Researcher: The target is YceD, the large ribosomal RNA subunit accumulation protein from Legionella: MLINLKNYAIKEGTHTVVVELSDRLPARIQTRCSVNCQFDVKACDDYYLLTLNVDGVLNLTCQRCLDEFSHHYHNQTELAICRTDEMAEKMMEKYESIVAKNNHVDLAELITDELHLYAPEFHLSTNECNSAASKFITLEQE

The starting design is a 92-residue minibinder: GSSYQEILEWAEKQGLKSAGKMVLAFAIIVAKRFRNVSREELLYLALRLAEIFLRRMVKSGKISEEQAAELMKKIEENPEDFLDEVLRRRNQ

How does it sit?

Modeller: All structures and binding outcomes here are computed predictions, with nothing measured experimentally. The binder presents helices 2 and 3. On helix 2, Met22 rests against target Ala88 and Glu89, while Ala25, Phe26 and Ile29 gather around target Met92. Binder Val30, Arg33 and the loop residue Phe34 meet target Tyr118. On helix 3, Leu45, Leu49 and Ile52 cover target Leu117, and Arg56 forms salt bridges with target Glu96 and Asp113. This is our first baseline, meaning the best design so far.

Researcher: How does a design with Lys21Tyr, Val30Arg and Arg55Glu bind compared with it?

Modeller: Far more weakly, by prediction, with no reliable placement on the target. The substitutions remove binder Lys21's salt bridge to target Glu89, put a long, charged side chain where valine meets target Tyr118, and reverse a charge beside target Arg24. Their effects cannot be separated.

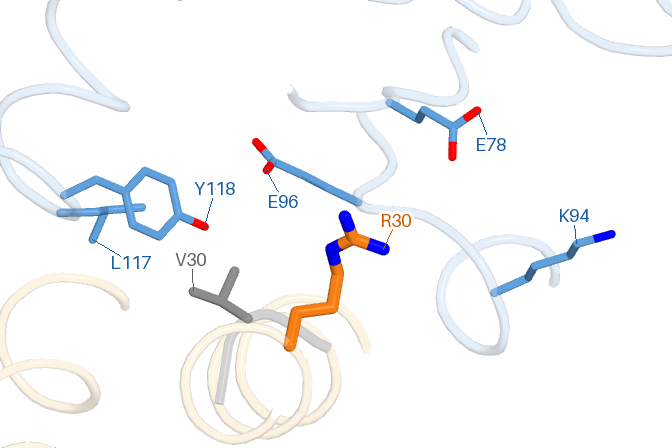
Val30Arg, laid onto the baseline's pose, with the old side chain gray, the new one orange and target residues, including Leu117 and Tyr118, blue. Here and below, any dashes link polar atoms that lie close in one sampled model; the description keeps to bonds found in a majority of the models.

Researcher: Should I prioritize Phe34Arg when choosing binders to make?

Modeller: Yes, predicted binding rises. Phenylalanine in this loop only leans against target Tyr118. Arginine keeps that contact, hydrogen-bonds to the backbone of target Leu117 and forms a salt bridge with target Glu121. Its long stem and charged tip seem to suit this partly aromatic, partly acidic patch. This becomes the baseline.

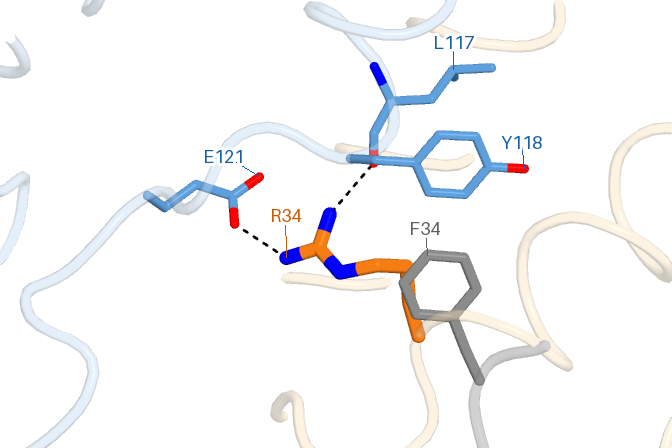
Phe34Arg with target Leu117, Tyr118 and Glu121.

Researcher: Is Met22Val predicted to improve on the baseline?

Modeller: No, it is a large step backward, and the complex becomes uncertain. Valine is probably too short to reach target Ala88 and Glu89 as methionine does, and its branching near the backbone suits a helix less well.

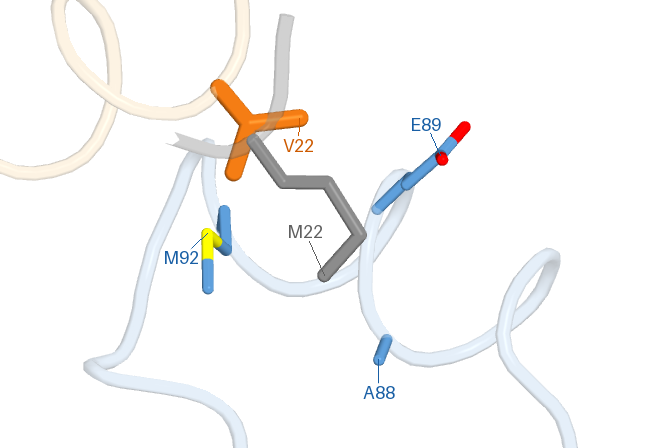
Met22Val with target Ala88, Glu89 and Met92.

Researcher: Describe how Met22Ile, Arg33Leu and Glu41Tyr together affect binding.

Modeller: Modelled binding is much weaker, with no dependable pose. Leucine cannot reproduce binder Arg33's hydrogen bonds to target Asn75 and the Gln76 backbone. However, Met22 also changes, as does Glu41, which lies against target Phe122 in the baseline, so the cause stays open.

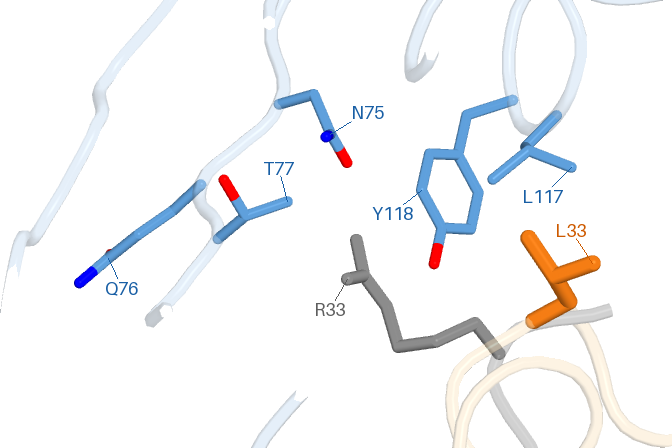
Arg33Leu, laid onto the baseline's pose, with target Asn75, Gln76 and Tyr118.

Researcher: Does a design with Arg33Val, Glu41Trp and Arg48Asn deserve priority?

Modeller: No, expected binding falls steeply, and the binder's position is unresolved. Valine cannot make Arg33's hydrogen bonds either, tryptophan adds bulk near target Phe122, and asparagine gives up the salt bridge that binder Arg48 makes with target Glu121 in this baseline. Any of these could contribute.

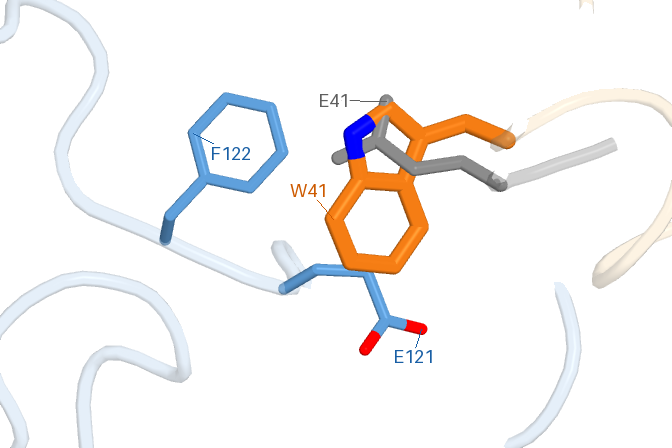
Glu41Trp with target Glu121 and Phe122.

Researcher: Would Ile52Arg, Arg55Ser and Arg56Lys be an improvement?

Modeller: No, the prediction is far worse and offers no trustworthy arrangement. In the baseline, Ile52 fits against target Asp113, His116 and Leu117, Arg55 lies along target Arg24, and Arg56 bridges target Glu96 and Asp113. Lysine keeps the charge at 56, but that does not sustain this combination.

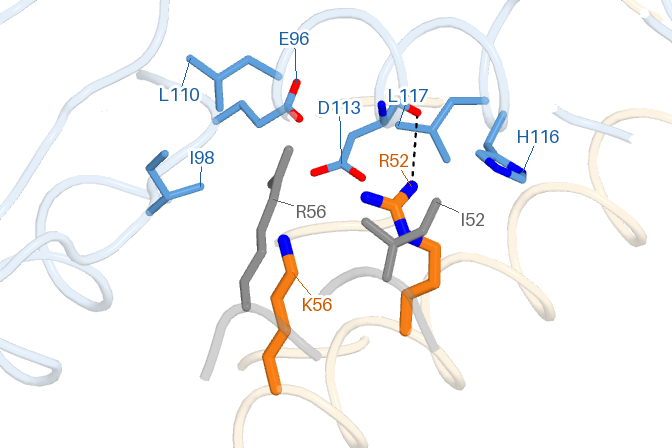
Ile52Arg and Arg56Lys with target Glu96, Asp113, His116 and Leu117.

Researcher: How does binding compare with Phe26Arg, Arg34Thr and Leu45Met in place?

Modeller: It is predicted to be far weaker. Binder Arg26 gains a salt bridge to target Glu96 and a hydrogen bond to the Ser97 backbone, but lacks phenylalanine's contact with target Leu117. Binder Met45 meets target Tyr118 instead of Leu117, and Thr34 makes no lasting contact. The new polar bonds apparently cannot offset the combined losses around Leu117.

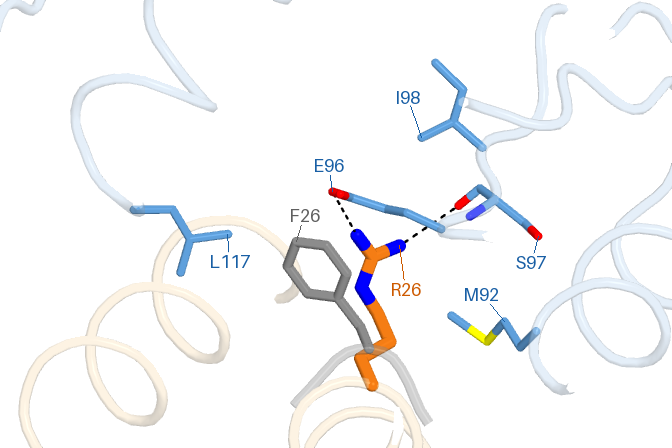
Phe26Arg with target Met92, Glu96, Ser97 and Leu117.

Researcher: Should Arg56Met be a priority?

Modeller: No, computed binding drops sharply, leaving no convincing pose. Methionine might still touch target Ile98, but it cannot form arginine's salt bridges with target Glu96 and Asp113. That acidic pair probably needs a positive partner.

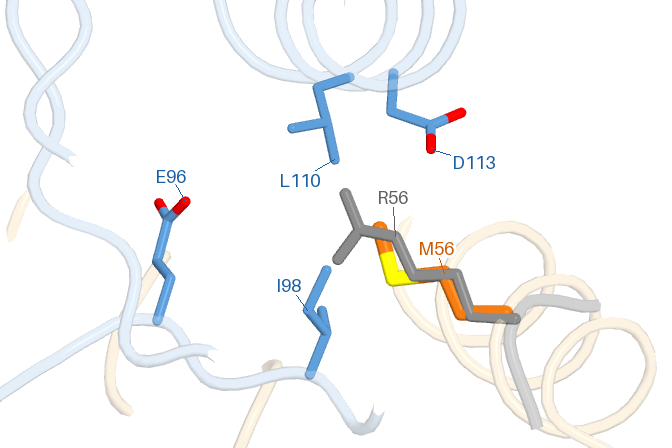
Arg56Met with target Glu96, Ile98 and Asp113.

Researcher: Does Phe26Val improve on the baseline?

Modeller: No, it is a predicted step backward. Valine still touches target Met92 and Glu96 but falls short of Leu117. Binder Val30 also loses that leucine, Arg34 loses its hydrogen bond to it, and Arg33 comes away from target Tyr118. The aromatic ring seems to span the patch and help seat its neighbours.

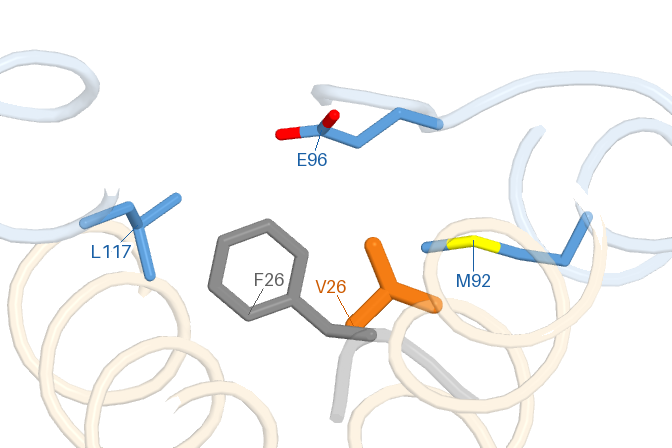
Phe26Val with target Met92, Glu96 and Leu117.

Researcher: How does the Leu45Phe design bind relative to the baseline?

Modeller: Much more weakly, in the prediction. Both side chains contact target Leu117, and binder Leu49 now settles against it too, so the contacts do not explain the drop. The rigid ring may fit this space poorly.

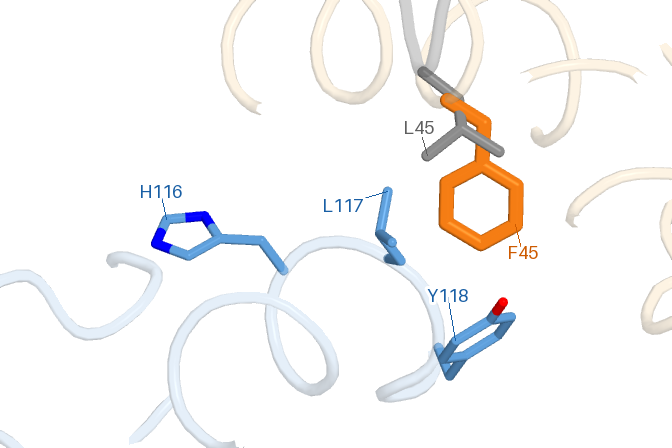
Leu45Phe with target His116, Leu117 and Tyr118.

Researcher: Should I prioritize Ile52Arg on its own?

Modeller: No, predicted binding falls a long way, and no clear placement emerges. Isoleucine sits against target Asp113, His116 and Leu117. Although the aspartate might seem a partner for arginine, the site appears to need compact hydrophobic packing.

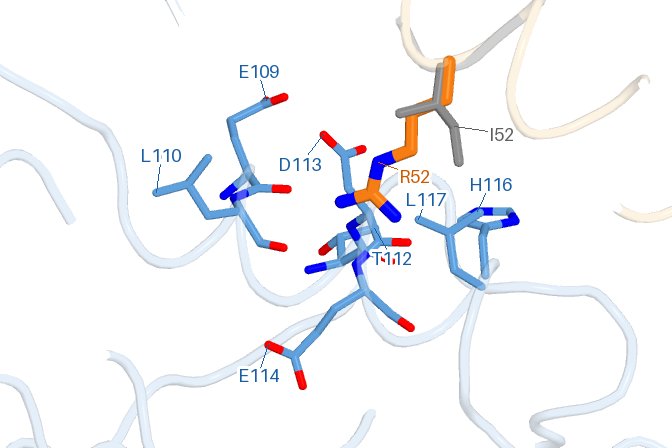
Ile52Arg, laid onto the baseline's pose, with target Asp113, His116 and Leu117.

Researcher: Are Phe26Ile, Glu41Val and Ile52Thr together an improvement?

Modeller: No, they are a large predicted setback, with the pose in doubt. The binder gives up the ring spanning target Met92 and Leu117, shortens the side chain beside target Phe122, and makes position 52 smaller and more polar. No single substitution can take the blame.

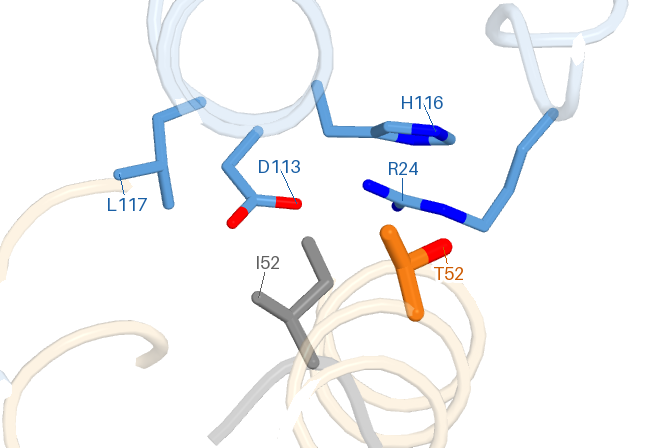
Ile52Thr with target Arg24, Asp113, His116 and Leu117.

Researcher: Describe how the Leu49Ala design binds.

Modeller: It is predicted to bind far more tightly than the baseline. Leucine here only grazes target Leu117, as does alanine. Elsewhere, binder Glu41 leaves target Phe122 and approaches Glu121, and binder Ile52 loses target His116, none of which explains the gain. Perhaps less bulk lets helix 3 settle better. Leu49Ala joins Phe34Arg in the baseline.

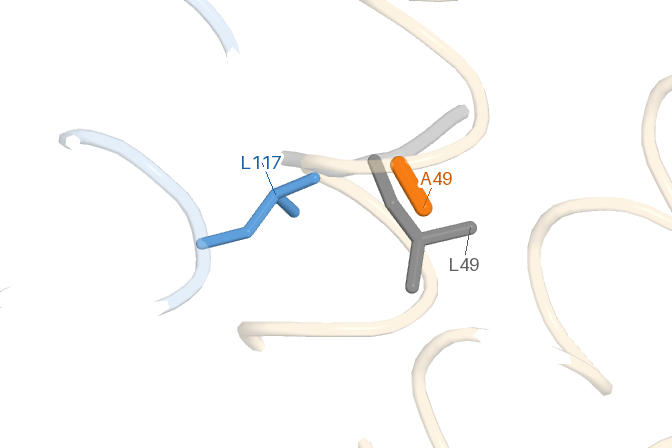
Leu49Ala with target Leu117.

Researcher: Is there reason to prioritize Leu42Met?

Modeller: No particular reason, as predicted binding is about the same. Neither side chain at this helix 3 position keeps contact with the target, which may be why the exchange is tolerated. The baseline stays.

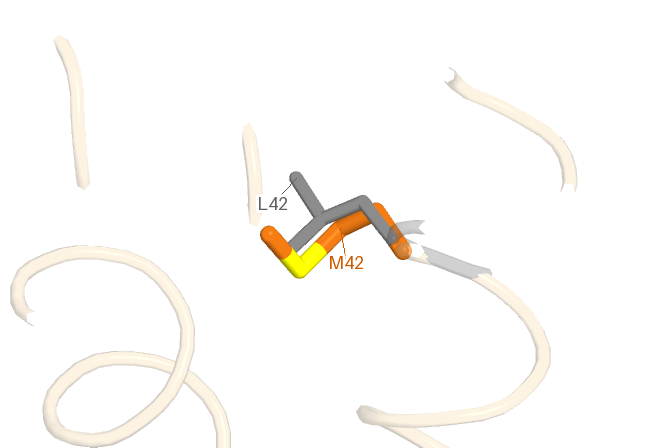
Leu42Met, with no target residue close enough to draw.

Researcher: Would Ile29Met, Arg48Pro and Arg55Leu improve the design?

Modeller: No, the prediction is much worse. Binder Met29 keeps target Met92 and adds Tyr95 and Glu96. But Pro48 loses arginine's contact with target His116, and Leu55 loses the baseline's salt bridge to target Glu109. Proline may also distort helix 3, though its effect is not isolated.

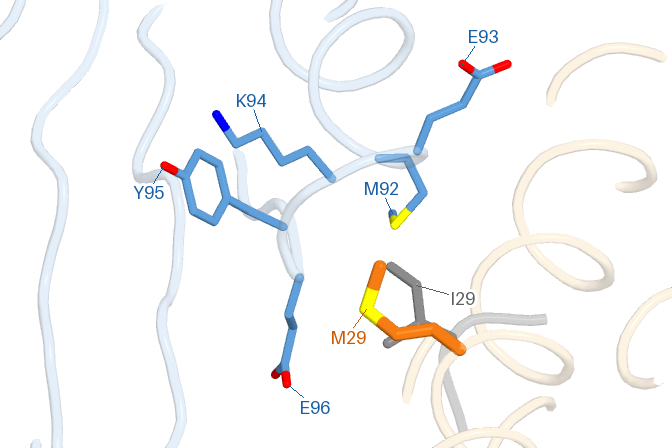
Ile29Met with target Met92, Tyr95 and Glu96.

Researcher: How does a design with Leu42Met, Arg48Glu and Phe53Gly compare?

Modeller: It is modelled to bind more tightly. Binder Met42 stays clear of the target, Glu48 only brushes target His116 and Leu117, and Gly53 gives up phenylalanine's contact with target Met92. Meanwhile, binder Glu41 comes against target Glu121 and Phe122, and Arg55 switches its salt bridge from target Glu109 to Asp113, suggesting that helix 3 reseats. Leu42Met alone changes little, so the gain probably involves one or both of the others. All three enter the baseline.

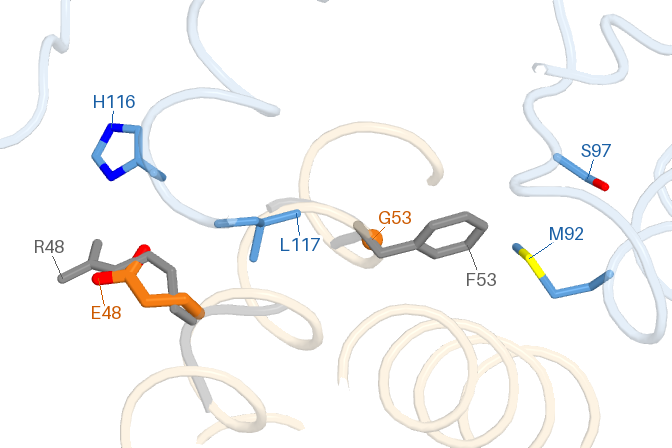
Arg48Glu and Phe53Gly with target Met92, Ser97, His116 and Leu117.

Researcher: Should I prioritize Glu41Lys?

Modeller: No, expected binding falls heavily, and the binder has no reliable position. Binder Glu41 sits near target Glu121, so lysine looks like a way to turn repulsion into attraction. The contacts do not explain the result, although glutamate's fit against target Glu121 and Phe122 may matter more than charge pairing.

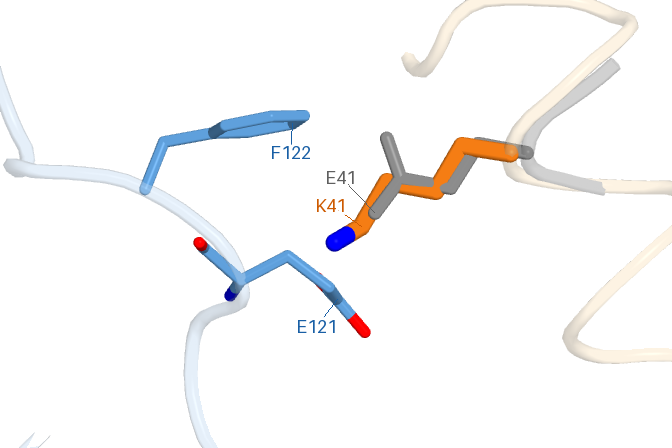
Glu41Lys, laid onto the baseline's pose, with target Glu121 and Phe122.

Researcher: Which design ranks highest overall?

Modeller: The one carrying Phe34Arg, Leu42Met, Arg48Glu, Leu49Ala and Phe53Gly, which is predicted to bind far better than the start: GSSYQEILEWAEKQGLKSAGKMVLAFAIIVAKRRRNVSREEMLYLALEAAEIGLRRMVKSGKISEEQAAELMKKIEENPEDFLDEVLRRRNQ

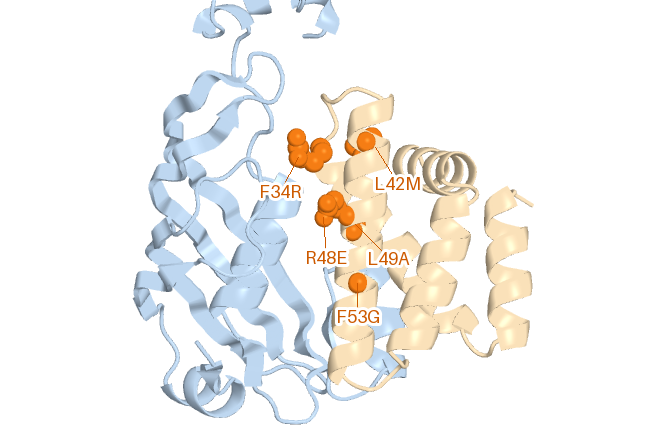
The final complex, with the target pale blue, the binder pale orange and side chains that differ from the start as orange spheres.

Researcher: What does this target want from a binder?

Modeller: The predictions favor hydrophobic cover around target Met92 and Leu117, with side chains of particular shapes. On the binder, that means a long methionine at 22, an aromatic ring at 26, leucine at 45 and isoleucine at 52.

Around that core, they favor arginines. Binder Arg34 engages target Glu121 and the Leu117 backbone, and Arg56 bridges target Glu96 and Asp113. Binder Arg33 hydrogen-bonds to target Asn75 and Gln76, though it is only ever replaced alongside other residues. On helix 3, the predictions also prefer a small alanine at 49 and keeping glutamate at 41, while Glu48 and Gly53 have support only in combination.

They argue against valine at 22 or 26, phenylalanine at 45, arginine at 52, losing the charge at 56, and lysine at 41. A nearby acidic residue on the target is not sufficient reason to add a positive charge, and extra contacts do not by themselves mean tighter predicted binding.